# A helical minibinder on a phage tail protein: the chemistry of one interface

The target is a phage tail protein from Glutamicibacter, and the site poses a mixed chemical problem. Strands present greasy and aromatic side chains beside hydroxyls, an amide and a positive charge, while the neighbouring loops offer backbone groups that want hydrogen-bond partners. A binder must cover the greasy parts without stranding the polar ones. Here an 81-residue helical minibinder is altered step by step, each variant being compared with the running best. All the structures and rankings are computed; nothing has been measured.

Target sequence: MAIELPVLATPYPSMYPIYNLSQFLSPGIVTTATGGEFSVWGQITPNLVMVSLRVNPSAIANEATGNILEGLPDEFKPVVNTPDSALQGIFLMTDGRVWKRSYSETGWYLADRTEVSCMFTAPRRAA

Starting design: MSEDERFQRMIDRMSARSLLQLVKLFVEYADSSKMSELEFRLFMMIAEELQRRLPDDPEARRYIEKVLRALRKYKREKGIQ

Predicted complex (target, then binder):
Amino acid sequence: MAIELPVLATPYPSMYPIYNLSQFLSPGIVTTATGGEFSVWGQITPNLVMVSLRVNPSAIANEATGNILEGLPDEFKPVVNTPDSALQGIFLMTDGRVWKRSYSETGWYLADRTEVSCMFTAPRRAA
Amino acid sequence: MSEDERFQRMIDRMSARSLLQLVKLFVEYADSSKMSELEFRLFMMIAEELQRRLPDDPEARRYIEKVLRALRKYKREKGIQ
């Protein structure tokens, strides 16, 4: 199966392509200088989907929900909604998107941050 | 080798709770007949890290053993070591 997405020229070899996913950033969400070309990437293996991001989410108010990534190909669908591993689950990966939960739902907010770094690793849906 | 460095950095950023949840989901949903060498190496690293972080947690021990069982099956089928 060929995914028609840009492949990152990584400084290290990888057994599976690492795709640049920045084209799926929601309006107002920008990458950070810290992440460089690895700011938003994804990788797919037979059983797993992995998504990593380093972004400035300040366009989304703490009290609001909103998309960080949207329109991801079906190959990036996790088997279950998958909370981020590093930010108390304030971000979720699901059906073709990554989105931010509200402060009222999670008790966490990002008001003092211009960069967040989080990662999602999950079993992927069967083809 | 640089994939292993990337995986170690990912694991280092994950909480023990998140690592354990990932193992549980992998045990439940992965098709071990389609397991790749990359997945094998990743879950070997995850299992080792969970043993280090949660040495006395009975739930972690149970799921580590379940995933190690799948990993050992992979090794036998591929003729590794």
């Amino acid at each position: 199966m060929a995914i028609e997405l840009p492949v990152l020229a990584t400084p290290y070899p990888s057994m599976y392509p690492i795709y640049n996913l920045s084209q799926f950033l929601s309006p107002g969400i920008v990458t950070t200088a810290t992440g460089g070309e690895f700011s938003v990437w994804g990788q797919i293996t037979p059983n797993l989907v992995m998504v990593s991001l380093r972004v400035n989410p300040s366009a989304i108010a703490n009290e609001a929900t909103g998309n960080i990534l949207e329109g991801l190909p079906d190959e990036f669908k996790p088997v279950v909604n998958t909370p981020d591993s590093a930010l108390q689950g304030i971000f979720l990966m699901t059906d073709g998107r990554v989105w931010k939960r509200s402060y009222s739902e999670t008790g966490w907010y990002l008001a003092d941050r211009t960069e967040v770094s989080c990662m999602f690793t999950a079993p992927r849906r069967a083809a | 080798m640089s994939e292993d460095e990337r995986f170690q950095r990912m694991i280092d950023r994950m909480s023990a709770r998140s690592l354990l949840q990932l193992v549980k989901l992998f045990v439940e949903y992965a098709d071990s007949s389609k397991m790749s060498e990359l997945e094998f190496r990743l879950f070997m690293m995850i299992a080792e890290e969970l043993q280090r972080r949660l040495p006395d947690d009975p739930e972690a021990r149970r799921y580590i053993e379940k995933v190690l069982r799948a990993l050992r099956k992979y090794k036998r089928e591929k003729g590794i070591q």

The starting design is the first running best. Its helix 1 lies near target W41, Q43 and M119, with R6 hydrogen-bonding to Y12 and Q43. Helix 2 places L22, L25, F26 and Y29 along T121, P123, V80, V79 and L48. Helix 3 brings L38 to Y16 and T45, F43 to L48, and E39 to T45 and N47, where it hydrogen-bonds.

1. The first variant carries A30→M and D31→R, neighbours in the loop after helix 2. It ranks far lower than the starting design. Originally A30 rests on target N47, and the backbone of D31 hydrogen-bonds to the same residue. The model no longer places the binder with confidence, so the new contacts cannot be read. Two much larger side chains may crowd this loop, though the pair cannot be separated.

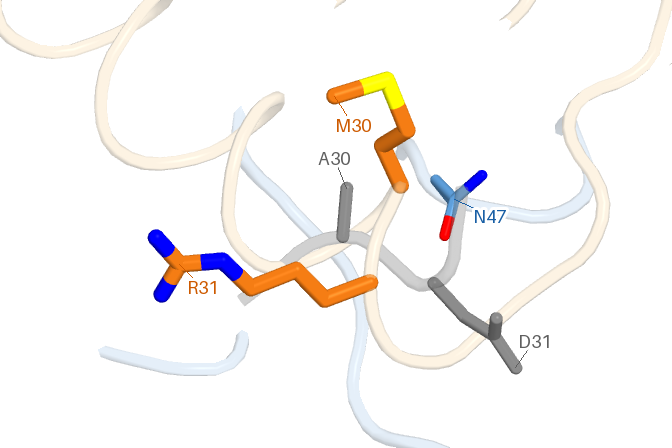
Close-up of D31→R and A30→M laid onto the earlier design's pose, with the old side chains gray, the new ones orange and target N47 blue. These views use one predicted model apiece and draw its polar contacts as dashes; some don't hold up in repeat predictions, and the text doesn't count them.

2. S2→A and E3→T, at the start of the binder, join L38→A in helix 3. This variant ranks lower than the running best. Residues 2 and 3 lose their slight contacts around target Y12 and Q43. L38 had covered Y16 and T45; A38 only grazes T45. The shorter side chain probably buries less greasy surface, and F7's new contact with M50 does not make up for the changes.

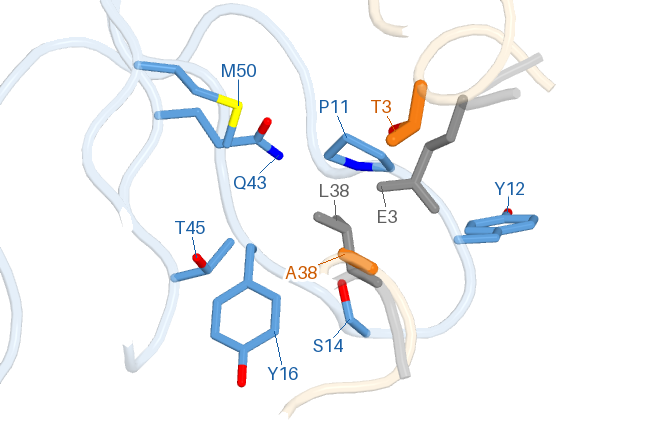
Close-up of E3→T and L38→A, with target P11, Y12, S14, Y16, Q43, T45 and M50.

3. Next come L22→F in helix 2 and D31→E in the following loop. The variant ranks far lower. L22 had sat against target T121, and D31 had used its backbone to bond N47. With no dependable placement of the binder, neither new side chain can be assigned a contact. D31→E even preserves the negative charge, so charge loss cannot be the explanation; the contacts leave the cause open.

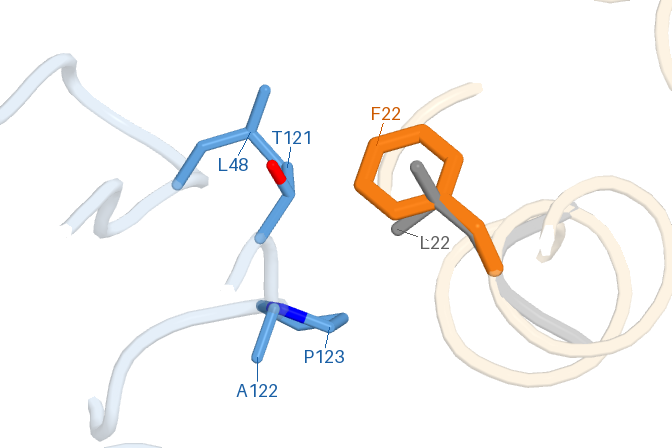
Close-up of L22→F laid onto the earlier design's pose, with target L48, T121, A122 and P123.

4. This variant combines E3→T and R13→K in helix 1 with L25→V in helix 2. Its ranking falls far below the running best. T3 keeps only a light touch on target Y12, and K13, like R13, remains a positive charge near R54. V25 still meets P123 but loses V80, plausibly because valine is smaller than leucine. The three replacements share the result.

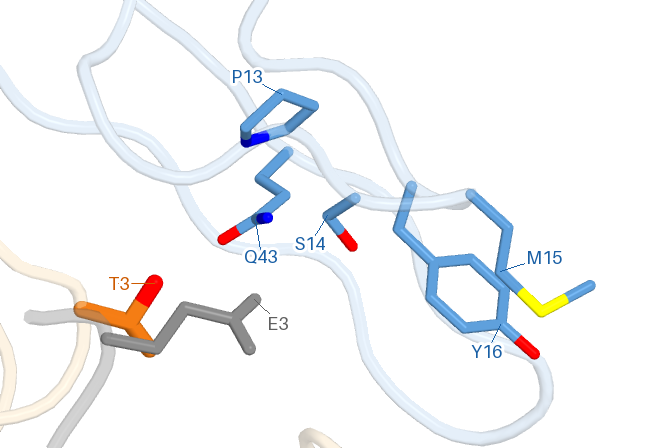
Close-up of E3→T, with target P13, S14, M15, Y16 and Q43.

5. F26→L in helix 2, D31→S in the loop and E37→Q in helix 3 are tested together, and the variant ranks far lower. F26 had covered target N47 and L48, while D31's backbone bonded N47; E37 had no steady contact to lose. The modelled pose is too uncertain to show what replaces them. Loss of the aromatic ring at 26 may contribute.

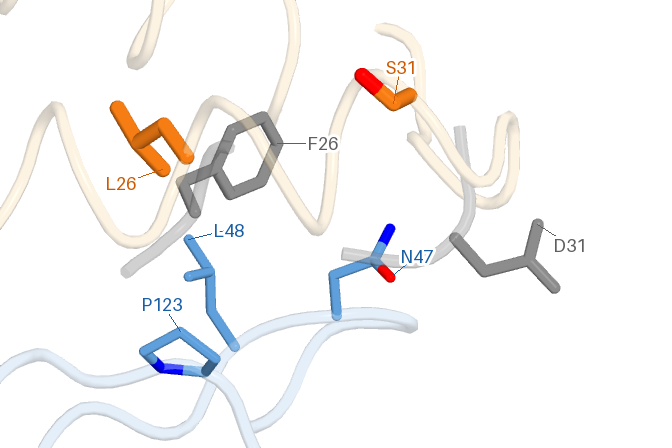
Close-up of F26→L and D31→S laid onto the earlier design's pose, with target N47, L48 and P123.

6. L22→M and Y29→T, both in helix 2, accompany E39→L in helix 3. Far lower is again the ranking. The starting side chains met T121 (L22), V79 and P123 (Y29), and T45, N47 and L48 (E39). E39 also hydrogen-bonds to T45 and N47, which a leucine side chain cannot do. That loss may matter, but the binder's position is unreliable and the effects are not isolated.

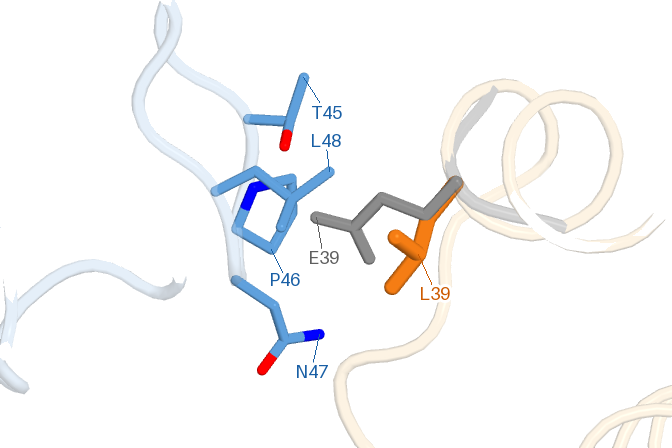
Close-up of E39→L laid onto the earlier design's pose, with target T45, P46, N47 and L48.

7. Here S15→A, in the loop between helices 1 and 2, is paired with L25→M in helix 2. The variant ranks far lower than the running best. S15 had made only a slight contact with target S85, whereas L25 had packed against V80 and P123. Methionine is also greasy, so lost hydrophobicity is not an obvious reason. Without a trustworthy pose, the contacts do not settle the matter.

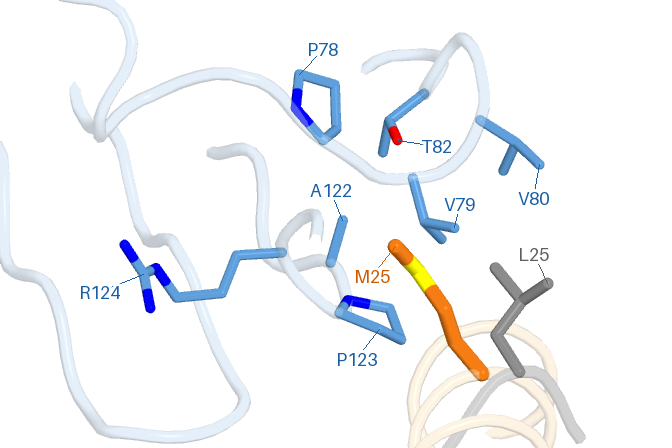
Close-up of L25→M laid onto the earlier design's pose, with target P78, V79, V80, T82, A122, P123 and R124.

8. M10→A in helix 1 and S15→D in the loop make up this variant, which ranks far lower. A10 still reaches target M119, but the much smaller side chain likely covers less of it. D15 loses even the light contact that S15 had with S85. Either replacement, or both, could be responsible.

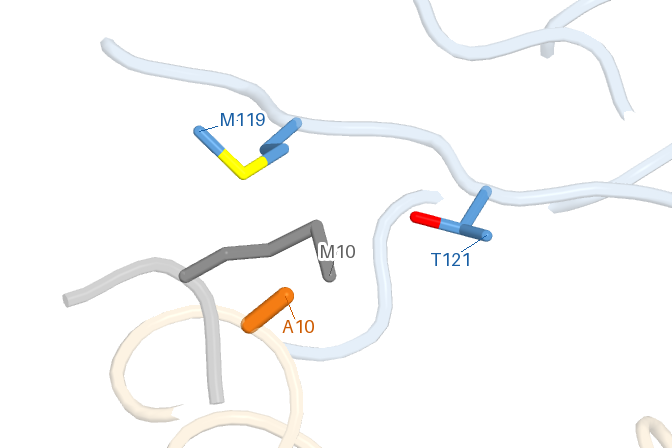
Close-up of M10→A, with target M119 and T121.

9. E3→Q in helix 1, S15→P in the loop and F26→K in helix 2 arrive together. The result ranks far lower than the running best. Q3 gains a hydrogen bond to target Q43, yet R6 loses its own to that residue. K26 has no steady contact where F26 had covered N47 and L48; a charged lysine probably suits greasy L48 poorly. S36 also leaves P46, E39 loses its bond to T45, and F7 gains M50.

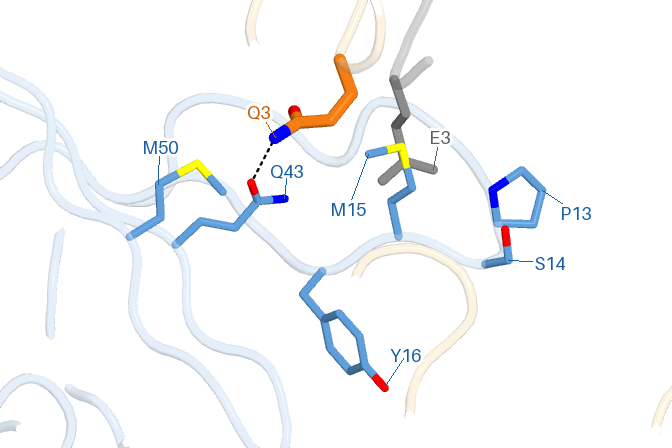
Close-up of E3→Q, with target P13, S14, M15, Y16, Q43 and M50.

10. M10→E in helix 1 is combined with D31→F in the loop, and the variant ranks far lower. M10 had packed on target M119, a greasy partner that offers little to a charged glutamate. D31 had contributed its backbone bond to N47. The binder cannot be positioned confidently, so the mismatch at 10 is only a possible part of the cause.

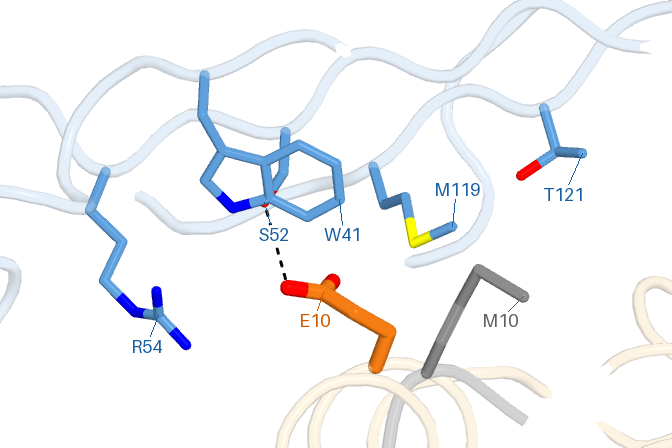
Close-up of M10→E, with target W41, S52, R54, M119 and T121.

11. F7→L and R13→M in helix 1 come with A30→S in the loop. This variant ranks level with the running best, which stays unchanged. M13 removes a positive charge from the vicinity of target R54 and lightly touches S85. S30 still rests on N47. R41 gains M15, but R6 leaves W41 and Y29 leaves P123; these mixed changes may offset one another.

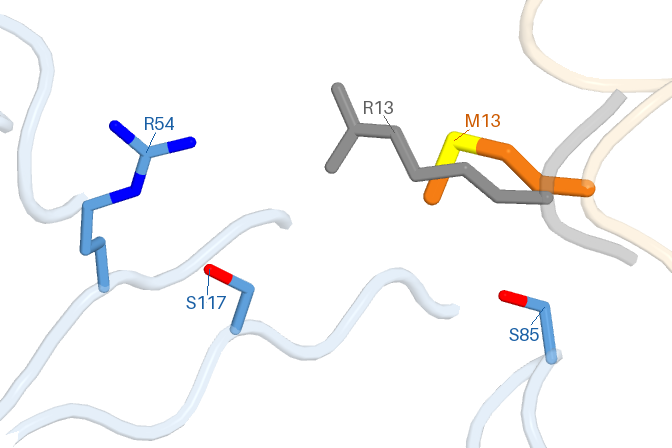
Close-up of R13→M, with target R54, S85 and S117.

12. M10→I in helix 1, F26→Y in helix 2 and L38→I in helix 3 form the next variant. It ranks higher than the running best, and all three replacements are carried forward. Each keeps the partners of its predecessor: M119 for I10, N47 and L48 for Y26, Y16 and T45 for I38. R6 loses W41 and Y29 loses P123, so the contact list does not explain the gain.

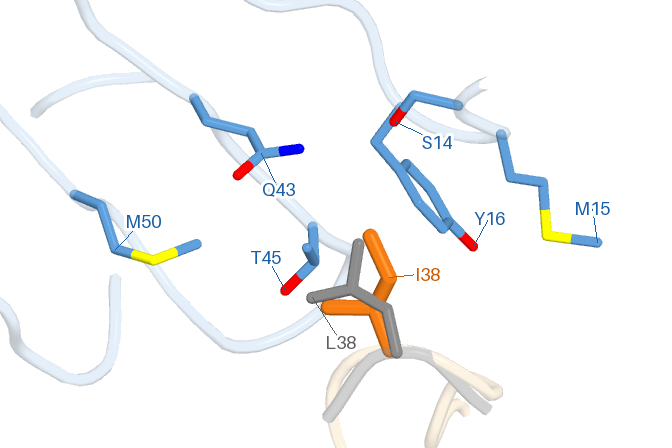
Close-up of L38→I, with target S14, M15, Y16, Q43, T45 and M50.

13. To that new running best are added M14→F, in the loop after helix 1, and S36→A, in the loop before helix 3. The variant ranks higher, and both replacements are kept. M14 had only grazed target S85; F14 packs on S85 and M119, perhaps because its larger aromatic side chain covers more surface. A36 retains Y16 and P46. Nearby, R13 gains side-chain hydrogen bonds to S52 and the backbone of C118, and its own backbone bonds S85, while its bond to the backbone of S117 is lost.

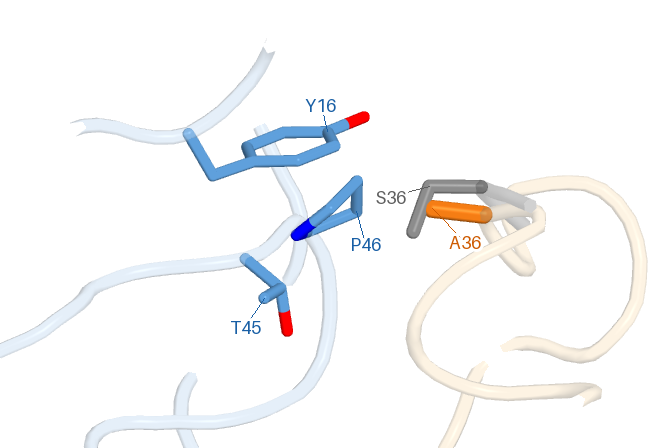
Close-up of S36→A, with target Y16, T45 and P46.

14. R6→H in helix 1 and Y29→E in helix 2 are now introduced. This variant ranks far lower than the running best. H6 still packs on target I18 and W41 but no longer hydrogen-bonds to Q43. E29 keeps P123 and loses V79 and V80, and its negative charge is likely a poor match for those valines. The shares of the two replacements are unknown.

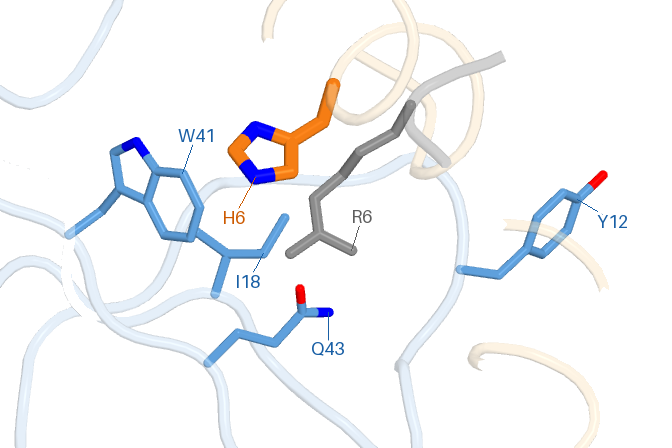
Close-up of R6→H, with target Y12, I18, W41 and Q43.

15. I10→F and R13→D in helix 1 are joined by Y29→E in helix 2, and the ranking drops far below the running best. F10 keeps target M119 but exchanges W41 for T121. D13 merely grazes S85 and A86, losing R13's hydrogen bonds to S52, S117, S85 and C118. An opposite charge near R54 evidently does not compensate within this combination. E29 retains only V79, and S15 and S18 lose bonds to S85.

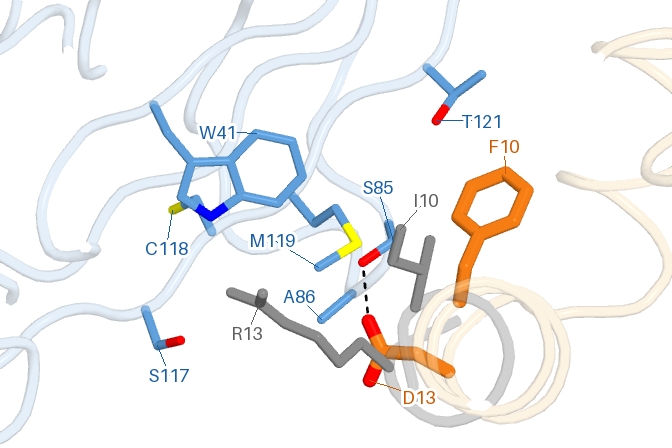
Close-up of R13→D and I10→F, with target W41, S85, A86, S117, C118, M119 and T121.

16. This variant has I10→A in helix 1, L22→Q in helix 2 and F43→V in helix 3. It ranks far lower. A10 keeps target M119 but loses W41, Q22 stays on T121, and V43 has no steady contact with L48. The smaller side chains at 10 and 43 probably cover less greasy surface. R13 also loses its bonds to S52, S85 and C118, despite new E39 contacts with P46 and the backbone of L48.

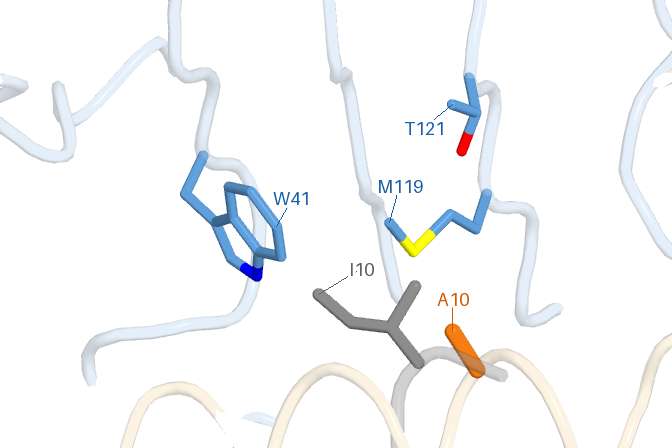
Close-up of I10→A, with target W41, M119 and T121.

17. S2→E at the start of the binder, I10→L in helix 1 and F43→M in helix 3 are made together. The variant ranks lower than the running best. E2 still grazes target Y12, and L10 keeps W41 and M119. M43, however, loses steady contact with L48, perhaps because it lacks the aromatic ring. L22 gains A122, but R13 and S18 each lose a bond to S85, and Y29 leaves P123.

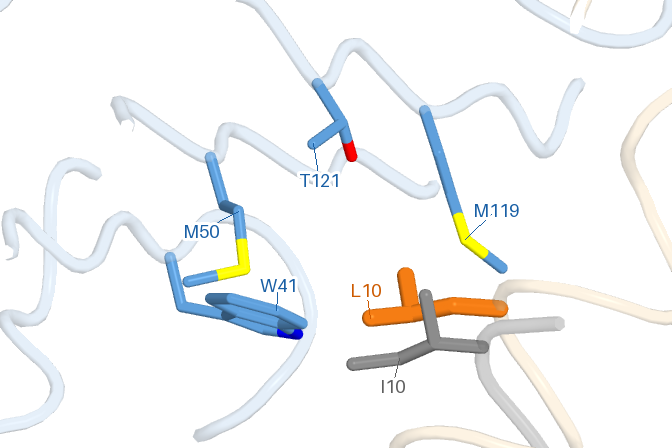
Close-up of I10→L, with target W41, M50, M119 and T121.

The overall best is therefore the variant from paragraph 13, which carries M10→I, M14→F, F26→Y, S36→A and L38→I and ranks higher than the starting design.

Best design: MSEDERFQRIIDRFSARSLLQLVKLYVEYADSSKMAEIEFRLFMMIAEELQRRLPDDPEARRYIEKVLRALRKYKREKGIQ

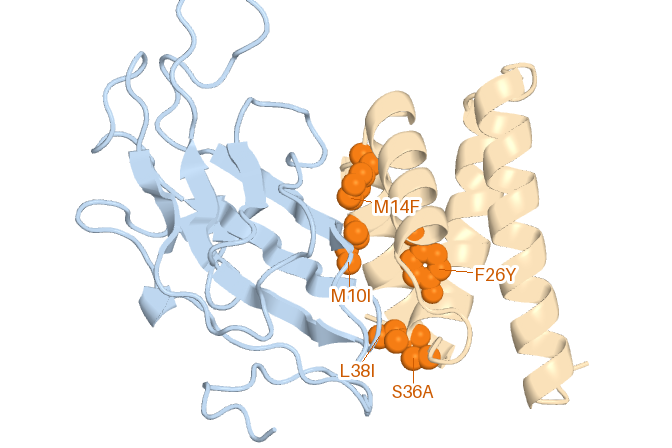
The whole final complex, with the target pale blue, the binder pale orange and the side chains that differ from the start shown as orange spheres.

What this target wants, as far as the predictions go, is a greasy surface framed by well-placed polar contacts. At 10 they favor isoleucine against W41 and M119; alanine, glutamate, phenylalanine and leucine all appear in lower-ranked variants, but always with other replacements. Along helix 2, they favor keeping L22, L25 and Y29, with an aromatic residue at 26 to cover L48. In helix 3, a branched greasy side chain at 38 suits Y16 and T45 better than alanine does, and F43 is worth retaining for L48.

The polar partners deserve equal care. The predictions favor E39 for its bonds to T45 and N47, and R6 for its bond to Q43. R13 is tolerant in the starting design, where methionine makes little difference, but appears more useful once F14 and A36 are present and it bonds to S52, S117 and C118. A large aromatic at 14 looks helpful beside S85 and M119, although it was tested only with S36→A.

The predictions advise against charge at 10, 26 or 29, and against altering D31: arginine, glutamate, serine and phenylalanine there all accompany a loss of confident placement. Because D31 bonds N47 through its backbone, the contacts do not say why its side chain would matter. Since nearly all these replacements came in groups, each lesson is a guide to the next variant rather than a settled rule.